User: The target is a bacterial UBP-type domain-containing protein.

Target sequence: MVTTCTHLGEARILTTDKDYCEECVKSGSQWVHLRLCLTCGHVGCCDSSPNRHASRHFHETSHPLARSIEPGEHWVWCYADDVMAGEIAS

Starting minibinder: SREEIIRILRRILRGLDRLIRRARGISRAIRRKLRIQRSVVAEMLAGGGAGITPAQLFEWKFDYLAFKRALDNPALLRRYRARYGDDDDDDDDD

The two are predicted to dock like this:
């Protein structure tokens, strides 16, 4: 089904206590917003950020799903299918 | 199409400029992050919109909307400030 993300069964991590981009902290860089990888729990900065660590994580691992962890946001993006895959209540 | 992408980016850029003005006196952290996103979008516009993916367009739109919601909603603004450590966090009930 091309209208539904086929990767939702790979979600294993739905929440995190991290509120920072680990790679940006190591390098002293700034970020805009944060994404949580639903496969392994990686927290990386969004593509509005100079370093784009969340999408780089996808390119390095092939983990397909990331969610926003910004206040009031619940959406999930699938990088593999290029679609909004749904929402997670938090 | 490349032309549609450029129109979307220009609309986002104008929106970011409005939000930067709105954030004055409200949150230095939001204003700083708005300027970072603006720089990324402006750089993509200067490059003619080449190589932009659907994921990037989605993220730029939703990152812009996150700022707008935070500025429009005092409860979200408080949560945003708590996460990002706004140094001028002495306002009364934002």
């Amino acid at each position: 089904m091309v209208t539904t993300c086929t990767h939702l069964g790979e979600a294993r991590i739905l929440t995190t206590d991290k509120d920072y981009c680990e790679e940006c902290v190591k390098s002293g860089s700034q970020w805009v917003h944060l994404r949580l990888c639903l496969t392994c729990g990686h927290v990386g900065c969004c593509d509005s950020s100079p370093n784009r660590h969340a999408s780089r994580h996808f390119h390095e691992t092939s983990h397909p799903l990331a969610r926003s962890i910004e206040p009031g946001e619940h959406w999930v993006w699938c990088y593999a299918d290029d679609v909004m895959a749904g929402e997670i209540a938090s | 199409s490349r032309e549609e992408i450029i129109r979307i980016l220009r609309r986002i850029l104008r929106g970011l400029d409005r939000l930067i003005r709105r954030a004055r006196g409200i949150s230095r952290a939001i204003r700083r992050k708005l300027r970072i996103q603006r720089s990324v979008v402006a750089e993509m516009l200067a490059g003619g919109g080449a190589g932009i993916t659907p994921a990037q367009l989605f993220e730029w739109k939703f990152d812009y909307l996150a700022f707008k919601r935070a500025l429009d909603n005092p409860a979200l603004l408080r949560r945003y400030r708590a996460r990002y450590g706004d140094d001028d966090d002495d306002d009364d009930d934002d």

Model: Every structure and binding outcome here is a computed prediction, not a measurement.

User: The binder's Asp63 hydrogen-bonds to target His33 and Ser48 and forms a salt bridge with Arg35. Would D63E loosen its grip?

Model: Yes, the predicted grip loosens. Glu63 keeps target His33 and Arg35 but loses Ser48 and Cys46. The charge is unchanged, so the extra length probably fits poorly.

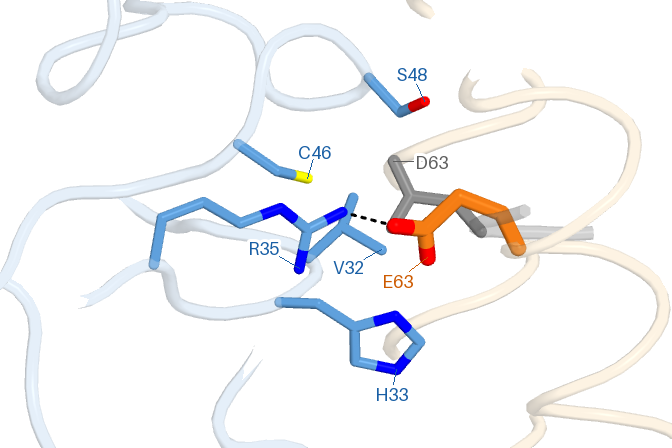
D63E near target His33, Arg35 and Ser48, with the old side chain gray, the new orange and the target blue. Each close-up shows one of several predicted models, with close polar atoms joined by dashes; only those that persist from model to model count as bonds in the text.

User: Binder Gln37 hydrogen-bonds to target Ser48, and binder Tyr84 to target Glu70. Does Q37M+Y84H do anything to binding?

Model: Yes, it strengthens predicted binding, and this candidate becomes the baseline. Met37 rests against target Ser48 without the hydrogen bond, while His84 keeps its bond to Glu70 and touches His33. Closer packing may help, but neither swap can take the credit alone.

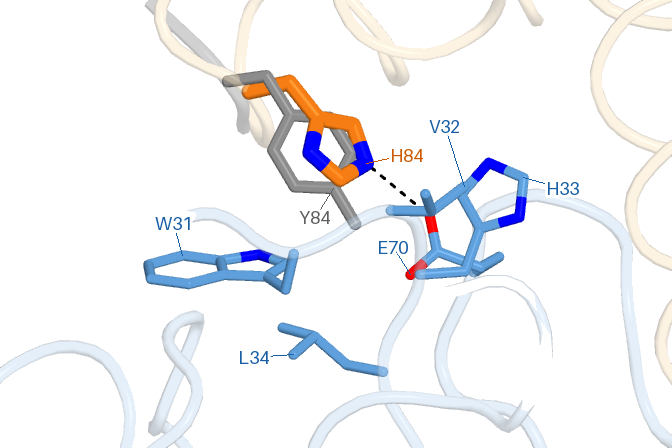
Y84H beside target His33 and Glu70.

User: Binder Ile36 lies against target Gln30, Val32 and Pro50, and binder Phe67 against Val32 and His33. Is I36G+F67L stronger or weaker?

Model: Weaker, by prediction. Gly36 only grazes target Ser48, and Leu67 keeps just His33. The pair likely uncovers the nonpolar Val32, and glycine may also destabilize the helix.

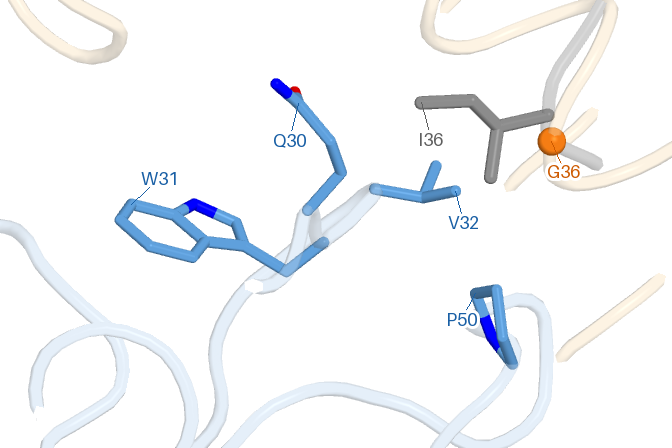
I36G facing target Gln30, Val32 and Pro50.

User: Binder Glu59 forms a salt bridge with target Arg35 and hydrogen-bonds to the backbone of Asp47, despite their like charges. Does E59F undermine the baseline?

Model: Yes, modelled binding falls sharply. Phe59 touches target Asp47, Trp77 and Tyr79, but the salt bridge and hydrogen bond vanish. Aromatic contact seems a poor substitute for them.

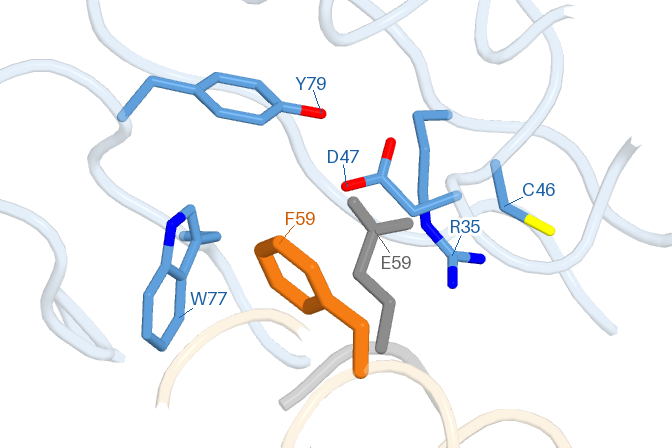
E59F among target Arg35, Asp47, Trp77 and Tyr79.

User: Binder Val40 sits against target Ser48, Ser49 and Pro50, and binder Pro54 against target Asp82. Explain what V40N+P54K does.

Model: It impairs predicted binding. Asn40 hydrogen-bonds to the backbone of both target serines but leaves Pro50, and Lys54 bonds to the backbone of target Asp82. The new bonds may not repay the cost of shedding water and losing nonpolar contact.

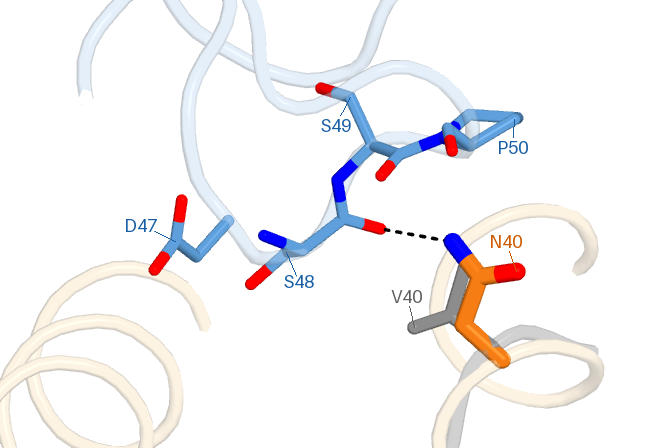
V40N beside target Ser48, Ser49 and Pro50.

User: Binder Met37 touches target Ser48, and binder Tyr80 hydrogen-bonds to target His33. Would ordering M37Q+Y80F give me a better binder?

Model: No, the prediction is a much worse one. Gln37 regains its bond to target Ser48, but Phe80 trades His33 for Pro71, and binder His84 loses its bond to target Glu70. Since Gln37 merely restores the original residue, the missing tyrosine hydroxyl is the likelier cause, though it isn't tested alone.

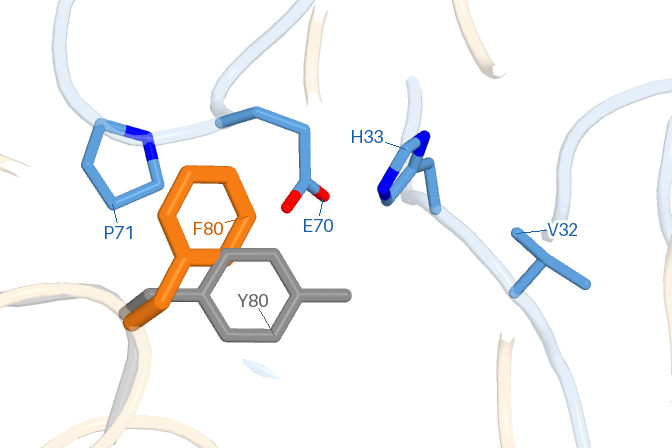
Y80F near target His33 and Pro71.

User: Binder Phe58 contacts target Trp75, Trp77 and Met84, and binder Phe62 contacts Trp75. Would F58Y+F62Y lose grip?

Model: Yes, the computed grip loosens greatly. Tyr58 only brushes target Trp77, while Tyr62 touches Trp75 and Met84. Added hydroxyls may suit this hydrophobic patch badly, but either swap could be responsible.

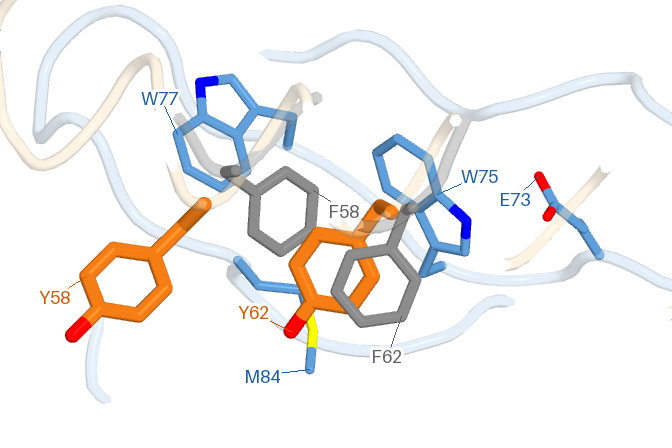
F58Y+F62Y against target Trp75, Trp77 and Met84.

User: Binder Arg83 touches target Asp19, hydrogen-bonds to the Ile69 backbone and forms a salt bridge with Glu70. Does R83A affect binding at all?

Model: Not really, it is predicted to be neutral, so the baseline stays. Ala83 touches only target Pro71. The arginine's polar contacts apparently add little, perhaps because water competes for them.

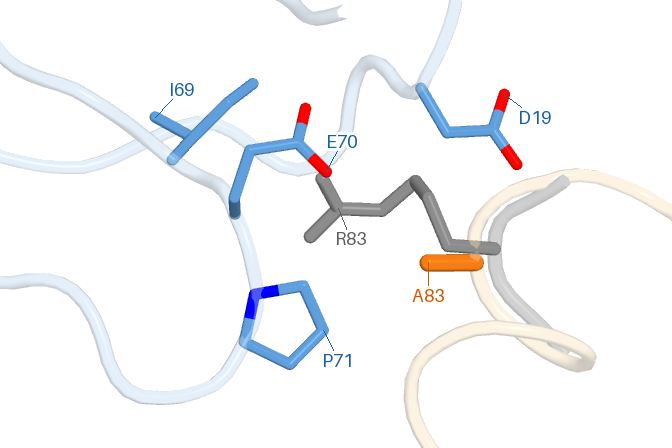
R83A near target Asp19, Ile69, Glu70 and Pro71.

User: Back at binder Glu59, which engages target Arg35 and the Asp47 backbone, is E59Q stronger or weaker?

Model: Weaker, in the model. Gln59 loses those partners and touches target Trp77 instead. Glutamine is about the size of glutamate, so together with E59F this suggests that the negative charge matters.

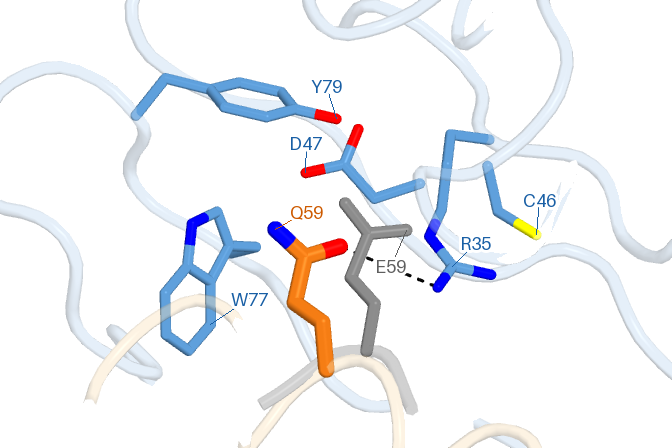
E59Q near target Arg35, Asp47 and Trp77.

User: Binder His84 touches target His33 and hydrogen-bonds to Glu70. Does H84N undermine what the baseline does well?

Model: No, predicted binding keeps pace, though the swap isn't adopted. Asn84 makes no lasting contact with the target. The histidine's contacts therefore look dispensable, hinting that the earlier gain came from Met37 or from removing Tyr84.

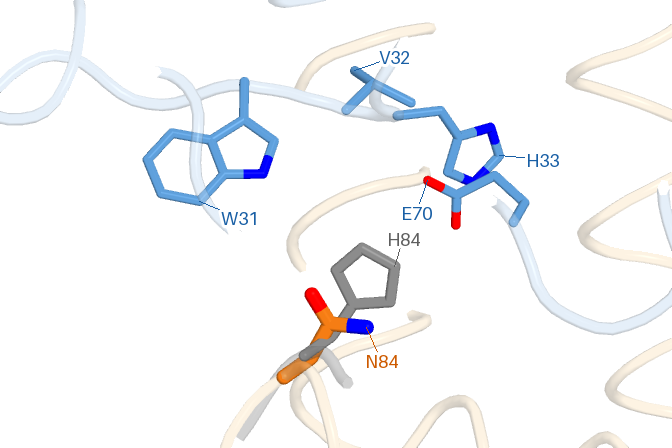
H84N near target His33 and Glu70.

User: Binder Arg83 reaches target Asp19, Ile69 and Glu70. What does R83Y do to binding?

Model: It impairs computed binding. Tyr83 leans on target Asp19 and Pro71 without the polar bonds. Alanine gives those up harmlessly, so the bulky, rigid ring is the more plausible problem.

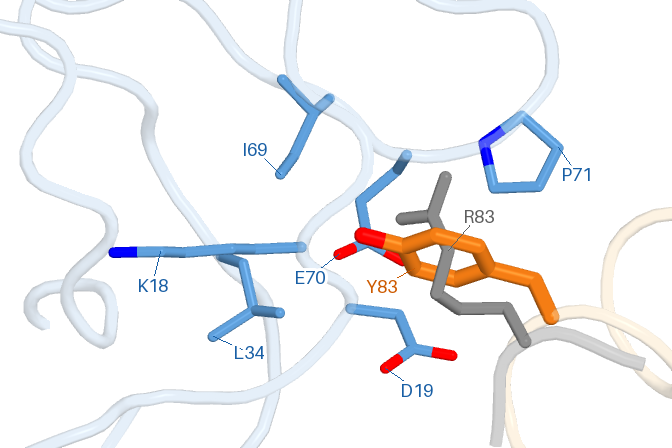
R83Y beside target Asp19, Glu70 and Pro71.

User: Binder Trp60 hydrogen-bonds to the backbone of target Asp47 and touches Ser48. Would ordering W60F get me a better binder?

Model: Yes, a better one is predicted, and it becomes the baseline. Phe60 keeps the Ser48 contact without the hydrogen bond. Binder Gln56 now bonds to the backbone of target Asp47, and the backbone of binder Glu59 to Ser48. The smaller ring may let the helix settle against this loop.

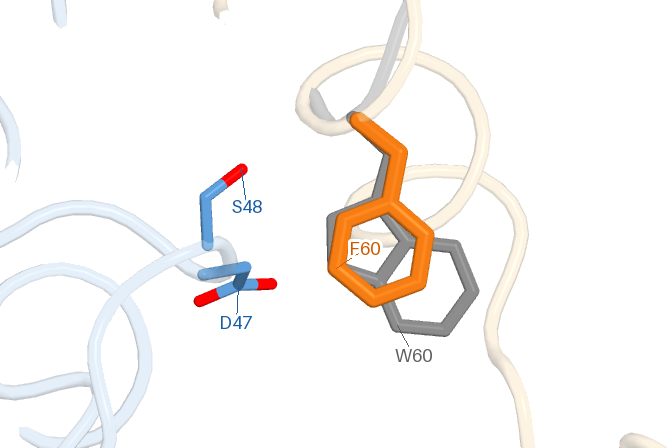
W60F beside target Asp47 and Ser48.

User: Binder Thr53 just skims target Asp47, and binder Arg83 now contacts target Asp19 and the Ile69 backbone. Would T53S+R83A lose grip?

Model: No, the expected grip stays about the same, and the baseline stands. Ser53 grazes target Asp47 and Arg52, while Ala83 meets Pro71. Both positions seem peripheral.

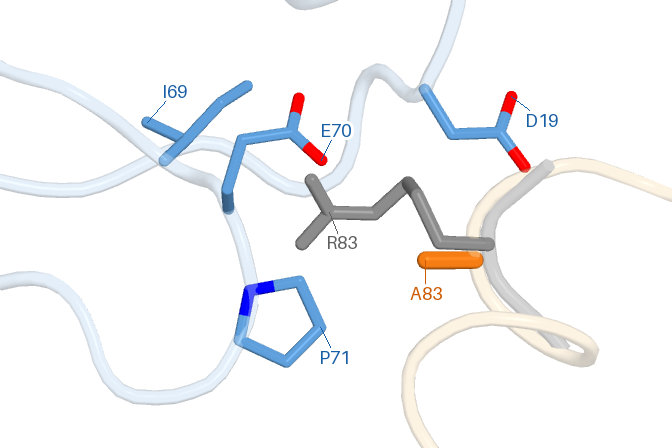
R83A, from T53S+R83A, near target Asp19, Ile69 and Pro71.

User: Binder Phe62 rests against target Trp75. Does F62W do anything to binding?

Model: Not really, the prediction is neutral, so Phe62 stays. Trp62 also rests against target Trp75. The larger ring apparently fits but finds no new partner.

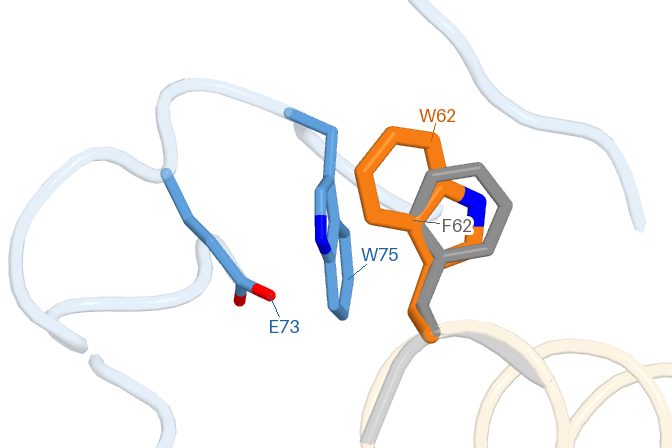
F62W near target Glu73 and Trp75.

User: Binder Ile36 covers target Gln30, Val32 and Pro50, and binder Arg69 forms a salt bridge with target Glu73. Is I36F+R69S stronger or weaker?

Model: Weaker, as modelled. Phe36 keeps target Gln30 and Pro50 but exchanges Val32 for Trp31, and Ser69 has no stable partner. Losing either the Val32 contact or the salt bridge could explain it.

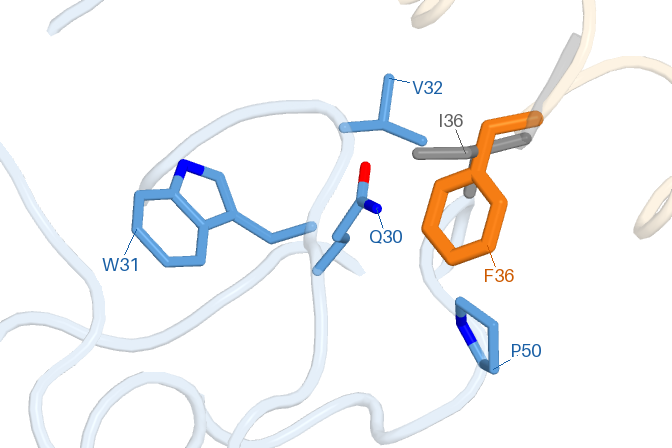
I36F among target Gln30, Trp31, Val32 and Pro50.

User: Binder Lys33 hydrogen-bonds to the backbone of target Trp31 and touches Val32, while binder Phe58 spans target Trp75, Trp77 and Met84. Does K33A+F58L undermine the baseline?

Model: Yes, predicted binding drops. Ala33 hardly reaches target Val32 and loses the hydrogen bond, and Leu58 retains only Trp77. Either loss might matter, and this candidate can't separate them.

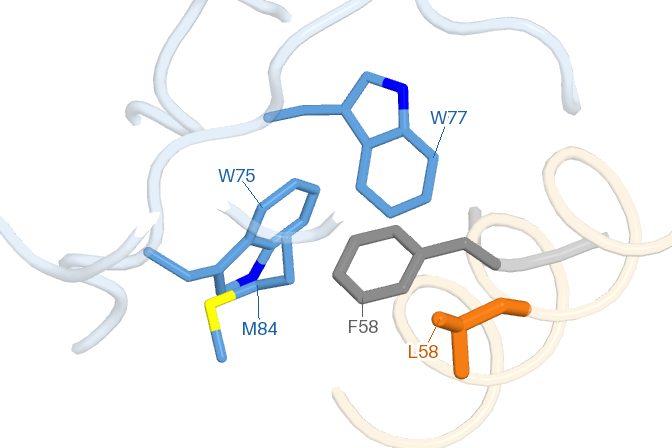
F58L against target Trp75, Trp77 and Met84.

User: Binder Phe58 again starts on that hydrophobic patch, and binder Arg83 on target Asp19 and Ile69. Explain what F58A+R83A does.

Model: It leaves predicted binding about unchanged and isn't adopted. Ala58 keeps target Trp77, Ala83 touches Pro71, and binder Phe62 gains Trp77, possibly compensating. So the ring at 58 looks dispensable, and the previous drop may owe more to K33A or to leucine's shape.

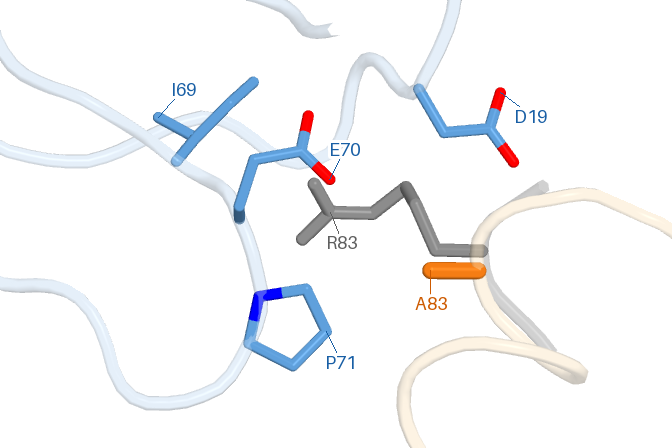
R83A, from F58A+R83A, near target Asp19, Ile69 and Pro71.

User: Which design is best overall?

Model: The one carrying Q37M+W60F+Y84H. It is predicted to bind far better than the start, with a confidently modelled interface.

Final sequence: SREEIIRILRRILRGLDRLIRRARGISRAIRRKLRIMRSVVAEMLAGGGAGITPAQLFEFKFDYLAFKRALDNPALLRRYRARHGDDDDDDDDD

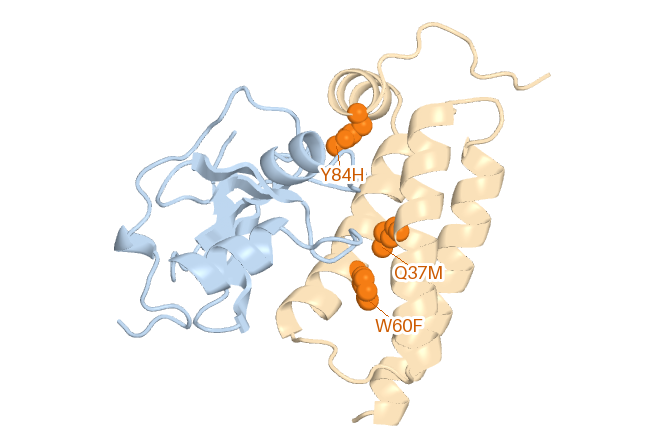
The final complex, with the target pale blue, the binder pale orange and the changed side chains as orange spheres.

User: What does this target want from a binder?

Model: The predictions favor acidic side chains facing target Arg35: glutamate at binder position 59, and the shorter aspartate at 63, which also bonds to target His33 and Ser48. At binder position 60, they prefer phenylalanine to tryptophan against the target's Asp47 and Ser48 loop.

Paired swaps give less certain support for binder Tyr80 bonding to target His33, Lys33 reaching the target backbone, and nonpolar Ile36, Met37, Val40 and Phe67 around target Val32, Ser48 and Pro50. Binder position 62 accepts phenylalanine or tryptophan against target Trp75, while Phe58, Arg83 and His84 appear replaceable by certain smaller residues.

The predictions argue against neutralizing binder position 59, lengthening 63, and placing tyrosine at 83 or at 58 and 62 together. They also caution against giving up nonpolar contact just to add hydrogen bonds.